Scientist: The target is a bacterial aminoacyl-transfer RNA synthetases class-II family profile domain-containing protein.

Its sequence, possibly a single domain, is: MKTLEISLPKINSNIPRLKFSEALEILRNEYSKTELEGDLDPEGEKLICKYAKEKLGSEFLFLTHYPRRKRPMYTMPCGEEETHSFDLLFRGLEITTGGQRIHNYAMLLENIRYKGLSPENYEGYTNTFKYGMPPHGGLAIGLERLTAQLLGLANVRETSLFPRDRTRLIP

The starting nanobody, numbered sequentially along the chain, is: QVQLVESGGGLVQPGGRLRLSCAASGFIDNIIMMQWYRQSPGTERELVAAIMVKSGTTDYGDSVKGRFTISRDNAKTTVYLEMNSLKPEDTATYYCSADRGFRQYWGRGTQVTVSS

Modelled complex:
């Protein structure tokens, strides 16, 4: 019977943050990793977490400001090409995704068009924003993924626990 | 968390038909929208079709309206793209995607080639 090898994480109250664009620059400069298309591949995630552990002293890392083209149409834009969205990485694996949802009607219609969609087809969702919608956001924590990563397990199914997505979903 | 597998691509003559399938597995509850995108070498991915999971509302890119139909099999969590009247300019890699929470998930794609 194989004994699990477990290395417990050092928990830091100030988890480091990098913008996605900064992470790409680090990957290019420190690891000669190029040619990423607005998201990290598994190697990129492992390397940027290695950077965070060795240079920033943390096994946790927030990557923020993901590209607008790579997030759902309801994700709040930040400038022309980025979003108010993030991933939390732990030991080379994304364990949390979150962000702010668009709450402004005109901005929502523009972002639907930006994603190549036709705003008139989504009136069931967009009409609620005509009458005012408070700022809102959320995150989802993949507890099974976190537990599996802590235990070094190859299969997330072995750790079957969940936090449900707390993001308000459109009807 | 969501895995998407496309199938049904291939070589077809102009005017022909193909049906693409996208099977979703993993943590598939609370998927809000599923889409088909396509990309030719040297171009950006473009939206082909989208479907809202709960309402069934569909949407199409201008270049495929009237020729392509997106649909969903509620019993098997599969999304289809019925492609009719295919043209050489429809030649591309077709990708399935799904929106869940703050993440958009992607399949590996299936090749469609429309050629004489």
């Amino acid at each position: 019977m194989k004994t699990l090898e477990i290395s417990l994480p050092k928990i830091n109250s100030n988890i480091p943050r990098l913008k996605f664009s900064e992470a790409l620059e680090i990957l290019r400069n420190e690891y000669s990793k190029t040619e990423l298309e607005g998201d990290l591949d598994p190697e990129g995630e492992k390397l940027i977490c290695k950077y965070a552990k060795e240079k920033l002293g943390s096994e946790f890392l927030f990557l923020t400001h993901y590209p607008r083209r790579k997030r759902p149409m309801y994700t709040m834009p930040c400038g022309e090409e980025e979003t108010h969205s993030f991933d939390l990485l732990f030991r080379g694996l994304e364990i949390t995704t979150g962000g702010q949802r668009i709450h402004n009607y005109a901005m929502l219609l523009e972002n639907i068009r930006y994603k190549g969609l036709s705003p008139e087809n989504y009136e069931g969702y967009t009409n609620t924003f005509k009458y005012g919608m408070p700022p809102h956001g959320g995150l989802a924590i993949g507890l099974e993924r976190l537990t599996a990563q802590l235990l070094g397990l190859a299969n997330v199914r072995e750790t079957s626990l969940f936090p449900r997505d707390r993001t308000r979903l459109i009807p | 968390q969501v895995q998407l597998v496309e199938s049904g691509g291939g070589l077809v003559q102009p005017g022909g038909r193909l049906r693409l399938s996208c099977a979703a597995s993993g943590f598939i509850d609370n998927i809000i929208m599923m889409q088909w995108y396509r990309q030719s070498p040297g171009t950006e991915r473009e939206l082909v079709a989208a479907i809202m999971v709960k309402s069934g509302t569909t949407d199409y890119g201008d270049s495929v309206k009237g020729r392509f139909t997106i649909s969903r099999d509620n019993a098997k969590t599969t999304v289809y793209l019925e492609m009719n009247s295919l043209k050489p300019e429809d030649t591309a890699t077709y990708y399935c995607s799904a929106d869940r929470g703050f993440r958009q998930y992607w399949g590996r794609g299936t090749q469609v080639t429309v050629s004489s």

All the structures and outcomes here are computed, and none is measured.

What does changing the binder's aspartate 99 to valine do to complex formation?

Colleague: Complex formation is predicted to be disfavoured. In the parent, Asp99 in CDR3 rests against the target's Pro72. The valine mutant has no reliable placement on the target, so there are no new contacts to explain the loss. The starting design remains the parent.

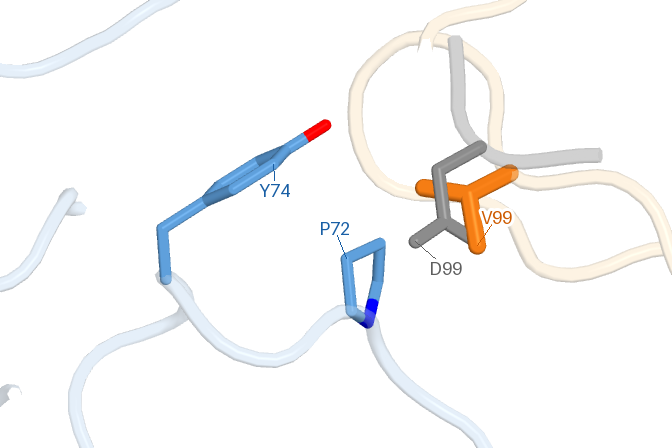
Binder aspartate 99 to valine, with the old side chain in gray, the new one in orange, and target Pro72 and Tyr74 in blue. Only one of the repeated predictions is pictured each time, with dashes for its possible hydrogen bonds; a bond that most other predictions lack is treated as absent in the text.

Scientist: Is binding increased, decreased or unchanged by glutamine 104 to methionine?

Colleague: Increased, by prediction. Gln104 in CDR3 hydrogen bonds to the target's Lys115. Methionine gives that up and lies along target Lys70, Arg71 and Pro72, while the binder's Met52 gains contact with target Tyr125. A flexible nonpolar chain probably suits the proline ring and the hydrocarbon stems of lysine and arginine. This mutant becomes the parent.

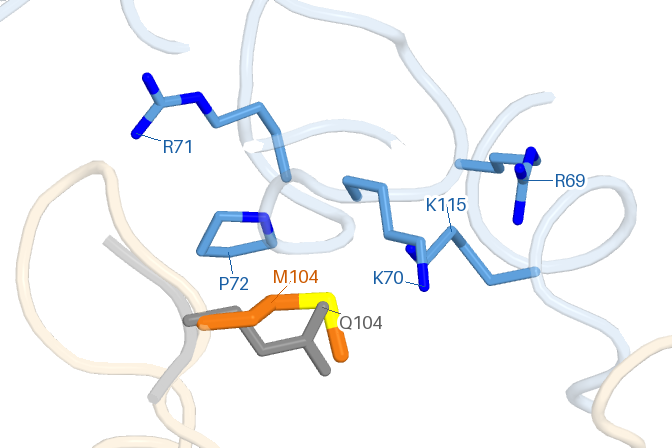
Binder glutamine 104 to methionine, with target Arg69, Lys70, Arg71, Pro72 and Lys115.

Scientist: Does methionine 52 to phenylalanine enhance affinity over that parent?

Colleague: No, predicted affinity is diminished. Met52 in CDR2 touches the target's Tyr122 and Tyr125. Phenylalanine keeps Tyr122 but exchanges Tyr125 for Met73, and the binder's Phe102 trades target Gly137 for Thr75. The rigid ring may adapt to the tyrosines less well, so Met52 stays.

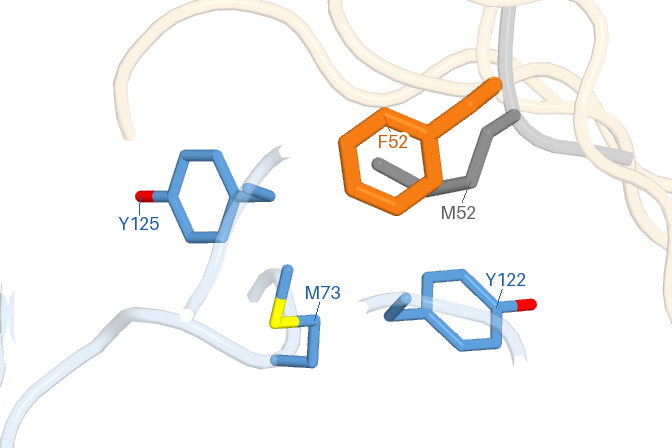
Binder methionine 52 to phenylalanine, with target Met73, Tyr122 and Tyr125.

Scientist: Will arginine 103 to tryptophan let the binder engage the target more strongly?

Colleague: No, less strongly in the model. Arg103 in CDR3 forms salt bridges with the target's Asp39 and Glu94 and touches Thr97, although it also sits near the positive Arg71. Tryptophan lies against Glu94 and Thr97 and hydrogen bonds to the threonine. That apparently cannot make up for the lost charge pairing, and arginine is kept.

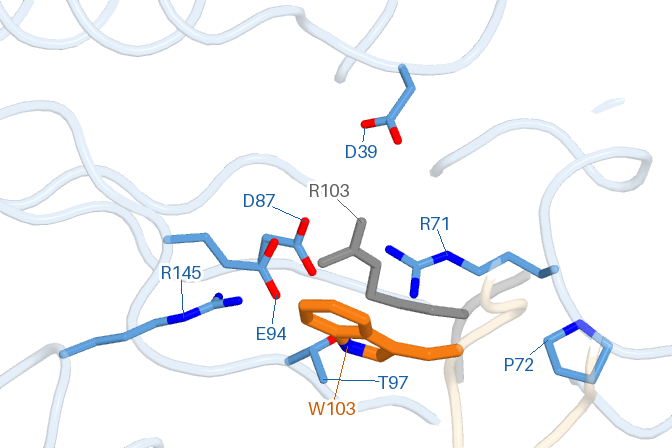
Binder arginine 103 to tryptophan, with target residues including Asp39, Arg71, Glu94 and Thr97.

Scientist: How does aspartate 59 to glutamine affect complex formation?

Colleague: It is predicted to be strongly disfavoured. Asp59 in CDR2 touches the target's Leu117 and hydrogen bonds to Ser118, backbone included, and to Asn121 and Tyr122. With glutamine, the model finds no convincing binding arrangement. A short carboxylate is well suited to accepting clustered hydrogen bonds, which a longer, neutral amide probably cannot reproduce. Asp59 stays.

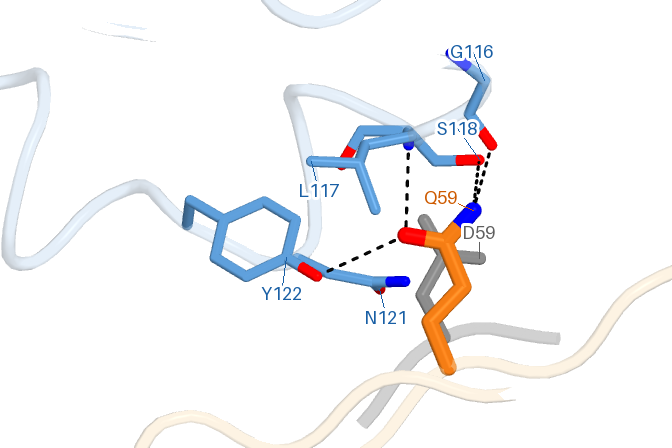
Binder aspartate 59 to glutamine, with target Gly116, Leu117, Ser118, Asn121 and Tyr122.

Scientist: How would you classify the effect of aspartate 99 to tyrosine on binding?

Colleague: Essentially unchanged, as computed. Tyrosine keeps the contact with target Pro72 and adds Met73 and Tyr74. The binder's Met33 and Phe102 also reach target Met73 and Thr75, respectively, and its Arg45 no longer sits near the like-charged target Lys70. None of this yields a net gain, so Asp99 stays. Position 99 evidently needs no negative charge, and valine's loss may instead reflect its branching next to the backbone.

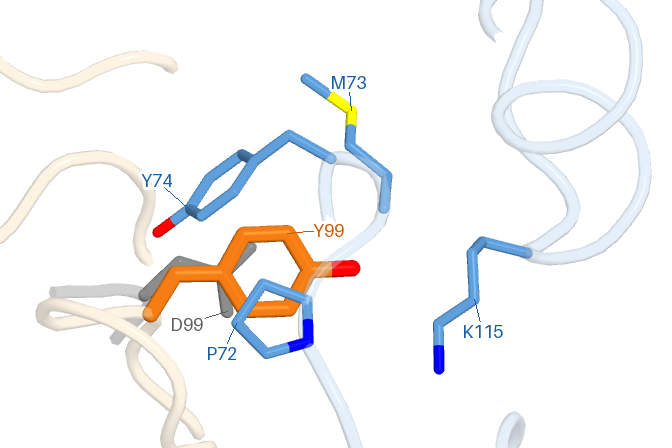
Binder aspartate 99 to tyrosine, with target Pro72, Met73, Tyr74 and Lys115.

Scientist: Does the phenylalanine 102 to aspartate mutant show enhanced affinity?

Colleague: No, predicted affinity is greatly diminished. Phe102 in CDR3 lies against the target's strand residues Gly98, Gly99, Gln100, Gly137 and Gly138, as well as Arg101, and its backbone hydrogen bonds to Arg71. Glycines leave room for a flat ring. The aspartate mutant cannot be positioned with confidence, perhaps because this parent depends on that packing. It is not carried forward.

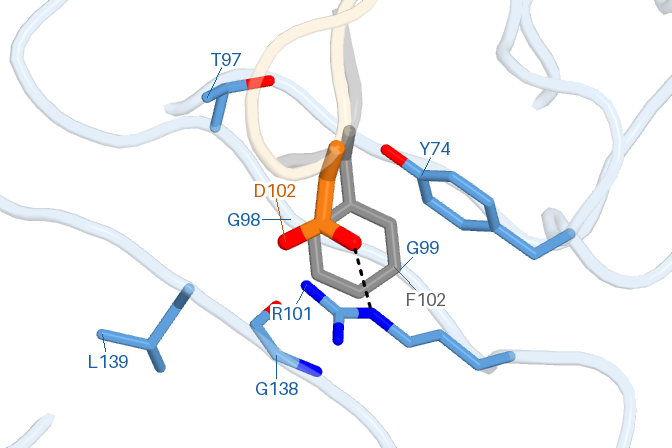
Binder phenylalanine 102 to aspartate, with target residues including Gly98, Gly99, Arg101 and Gly138.

Scientist: Will glycine 101 to leucine make the binder engage more strongly?

Colleague: No, about as strongly by prediction. Gly101 in CDR3 hydrogen bonds through its backbone to the target's Tyr74. Leucine preserves that bond and adds contact with target Ala140. There seems to be room for a side chain but little reward, so glycine stays.

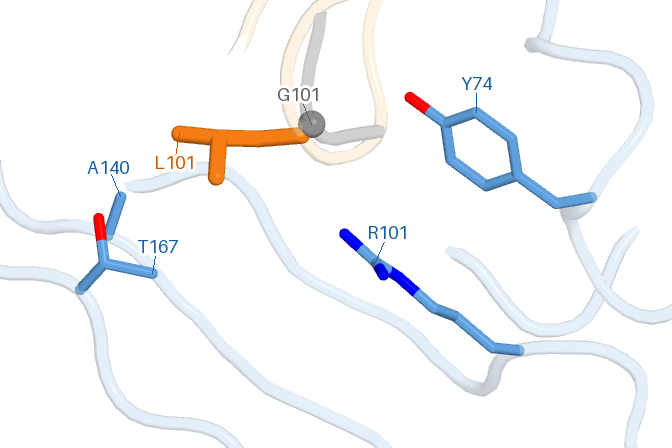
Binder glycine 101 to leucine, with target Tyr74, Arg101, Ala140 and Thr167.

Scientist: What happens to complex formation with aspartate 29 to serine?

Colleague: It is predicted to be about the same. Neither residue makes a consistent target contact from this spot in CDR1, which probably explains why removing the charge matters so little. The parent stands.

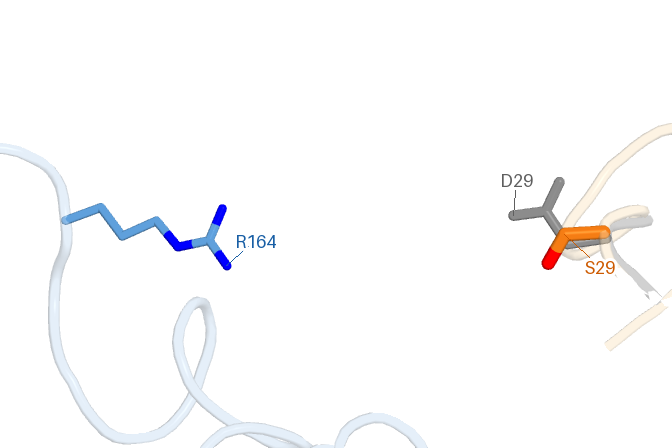
Binder aspartate 29 to serine, with target Arg164.

Scientist: Does arginine 100 to lysine increase binding, decrease it or leave it unchanged?

Colleague: Predicted binding is unchanged. Arg100 in CDR3 only grazes the target's Tyr74, and lysine does likewise while keeping the positive charge. Arginine is retained.

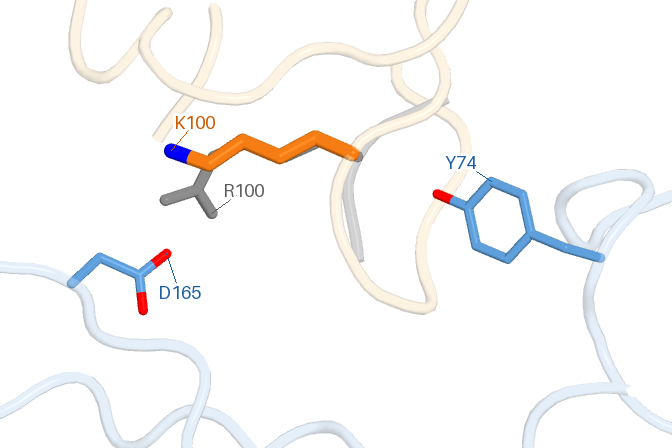
Binder arginine 100 to lysine, with target Tyr74 and Asp165.

Scientist: Is affinity enhanced by glycine 101 to alanine?

Colleague: No, the computed affinity is comparable. The backbone hydrogen bond to target Tyr74 survives, as it does with leucine. This position appears to work through its main chain, which all of these residues supply. Gly101 stays.

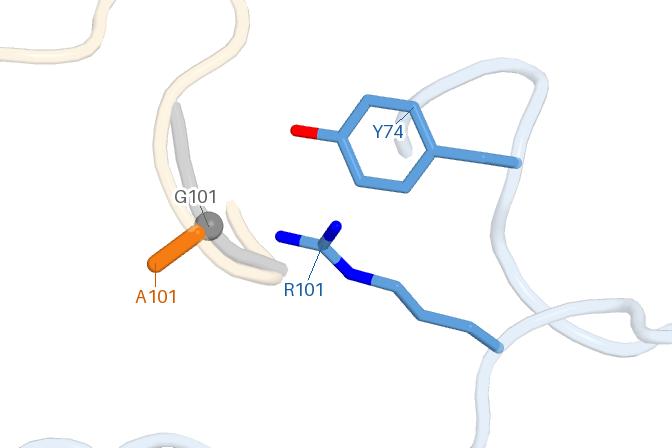
Binder glycine 101 to alanine, with target Tyr74 and Arg101.

Scientist: Will aspartate 59 to tryptophan give stronger engagement?

Colleague: No, it is predicted to be far weaker. As with glutamine, no dependable complex emerges. A bulky indole cannot accept the hydrogen bonds that aspartate makes around target Ser118, Asn121 and Tyr122. Both substitutions suggest a need for a compact, charged acceptor, and Asp59 remains.

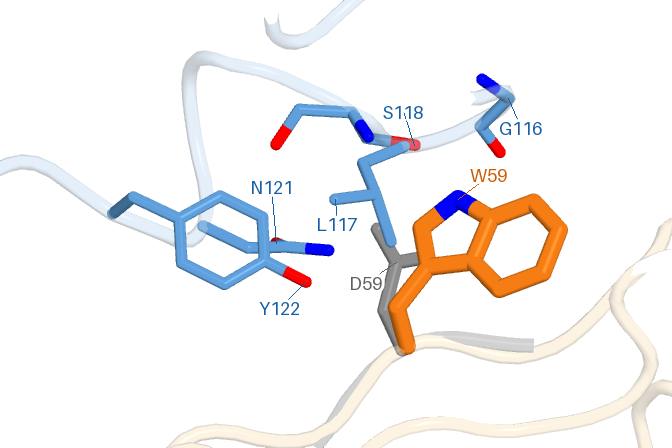
Binder aspartate 59 to tryptophan, laid onto the parent's pose, with target Gly116, Leu117, Ser118, Asn121 and Tyr122.

Scientist: What is the outlook for complex formation with methionine 33 to glutamine?

Colleague: Complex formation is predicted to be favoured. Met33 in CDR1 touches the target's Leu117 and Tyr122. Glutamine lets go of Leu117 but stays against Tyr122 and hydrogen bonds to it. Meanwhile, binder Met52 gains target Met73, binder Asp59 loses its hydrogen bond to Tyr122, and binder Arg103 loses its salt bridge to target Asp39. An amide of similar length to methionine may suit the tyrosine by offering both packing and a polar partner. This mutant is the new parent.

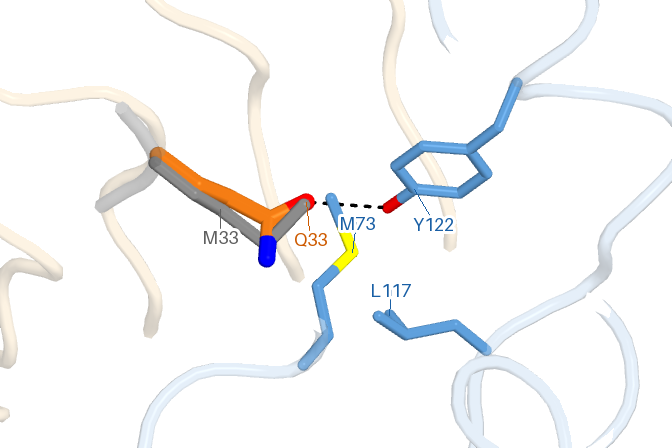
Binder methionine 33 to glutamine, with target Met73, Leu117 and Tyr122.

Scientist: How do you classify threonine 58 to arginine for binding?

Colleague: Unchanged, according to the prediction. Thr58 in CDR2 hardly brushes the target's Asn121, and arginine does no more. The added charge finds no partner, and threonine stays.

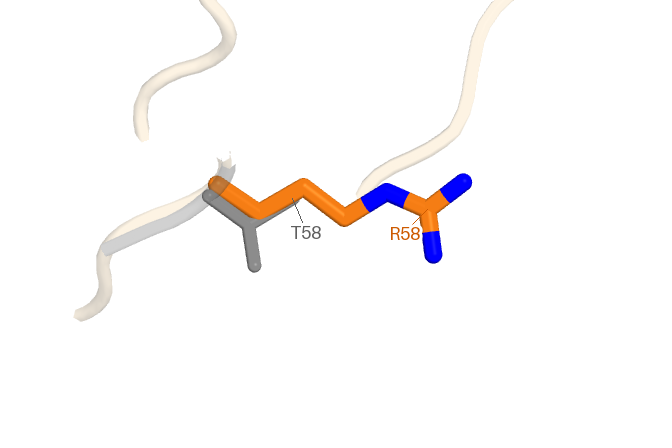
Binder threonine 58 to arginine, with no target residue close enough to be drawn.

Scientist: Does phenylalanine 102 to aspartate enhance affinity when the parent carries Gln33?

Colleague: No, predicted affinity is comparable. Aspartate keeps the backbone hydrogen bond to target Arg71, touches only Gly98 and Gly138 among the glycines, and forms a salt bridge with target Arg101. The binder's Arg103 loses target Thr97. The salt bridge may offset the lost packing, and Phe102 stays.

This same substitution is very damaging in the Met33 parent. Gln33 may steady the complex enough to tolerate it, but the contacts do not establish that.

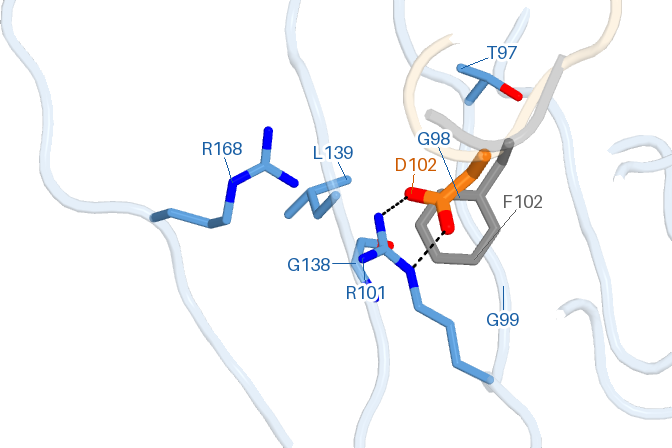
Binder phenylalanine 102 to aspartate in the Gln33 parent, with target residues including Gly98, Gly99, Arg101 and Gly138.

Scientist: Will phenylalanine 102 to isoleucine let the binder hold the target more strongly?

Colleague: No, about as strongly in the model. Isoleucine touches target Thr75, Gly98 and Gly99, but lacks the ring's broader coverage and the backbone bond to Arg71. Binder Asp99 gains target Tyr74, while binder Arg103 loses target Thr97. This parent seems not to require an aromatic ring here, though it keeps Phe102.

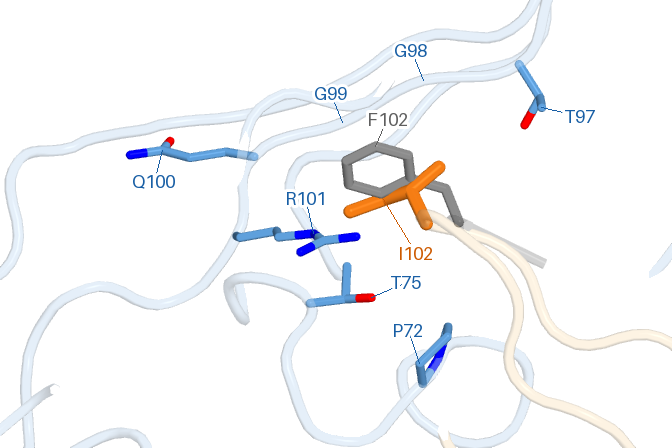
Binder phenylalanine 102 to isoleucine, with target residues including Thr75, Gly98, Gly99 and Arg101.

Scientist: And what does arginine 103 to tryptophan do to complex formation in this parent?

Colleague: It is again predicted to be disfavoured. Arginine's salt bridge to target Glu94 and its contact with Thr97 disappear, and tryptophan settles against target Tyr66, Arg71 and Asp87. The binder's Phe102 also loses target Gln100. The ring sits differently in the two parents and loses ground in both, which points to the missing positive charge. Arg103 stays.

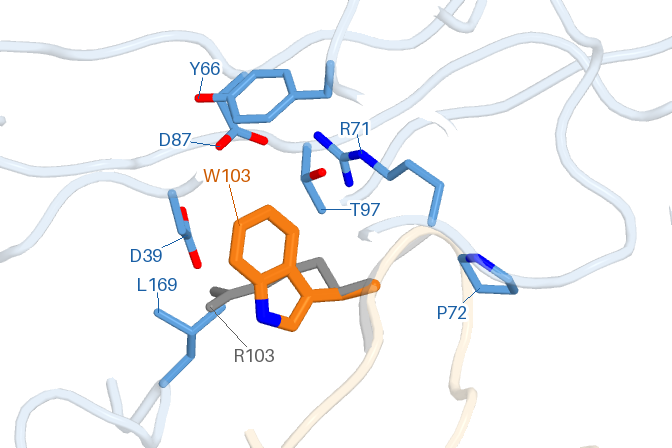
Binder arginine 103 to tryptophan in the Gln33 parent, with target residues including Tyr66, Arg71, Asp87 and Thr97.

Scientist: Is binding increased, decreased or unchanged with isoleucine 32 to glutamate?

Colleague: Predicted binding is increased. Ile32 in CDR1 lies against the target's Tyr74. Glutamate keeps that contact and adds a salt bridge to target Arg101, which is the likely source of the gain. Binder Phe102 also picks up target Thr75, while binder Met52 loses target Met73. This substitution is carried forward.

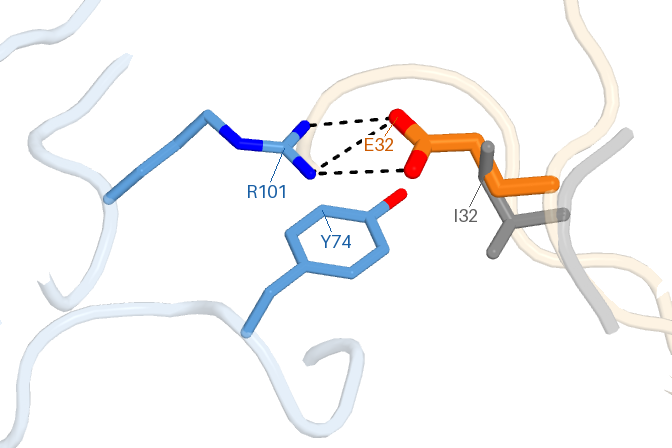
Binder isoleucine 32 to glutamate, with target Tyr74 and Arg101.

Scientist: Which design comes out best overall?

Colleague: The one combining glutamine 104 to methionine, methionine 33 to glutamine and isoleucine 32 to glutamate. It is predicted to bind far better than the starting design, although confidence in its modelled interface is only moderate.

Its sequence is: QVQLVESGGGLVQPGGRLRLSCAASGFIDNIEQMQWYRQSPGTERELVAAIMVKSGTTDYGDSVKGRFTISRDNAKTTVYLEMNSLKPEDTATYYCSADRGFRMYWGRGTQVTVSS

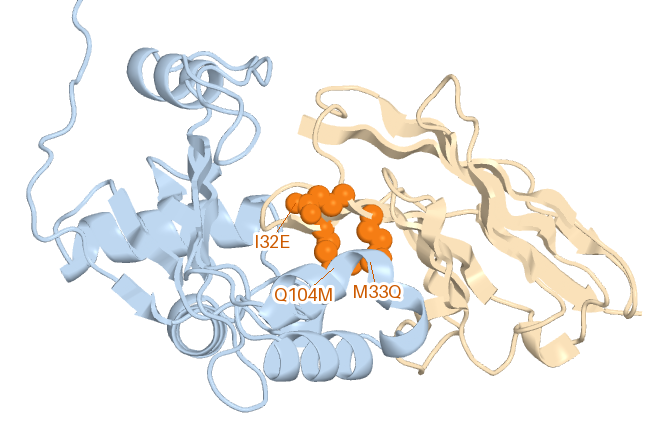
The whole final complex, with the target in pale blue, the binder in pale orange and the side chains that differ from the start as orange spheres.

Scientist: So what does this target want from a binder?

Colleague: The predictions favour polar partners placed where the target can answer them. That means a compact aspartate at binder position 59 for target Ser118 and Asn121, glutamine at 33 for target Tyr122, glutamate at 32 for target Arg101, and arginine at 103 for target Glu94.

They also favour flexible nonpolar chains, with methionine at 104 along target Lys70 to Pro72 and at 52 against target Tyr122 and Tyr125. Binder Phe102 covers the glycine-rich strands and is the safer choice there, since tolerance of aspartate depends on the parent. Binder position 101 contributes mainly a backbone hydrogen bond, and the substitutions tried at 29, 58 and 100 matter little.

The predictions argue against glutamine or tryptophan at binder position 59, tryptophan at 103, phenylalanine at 52 and valine at 99. Extra contact alone, as with tyrosine at 99 or leucine at 101, brings no predicted gain.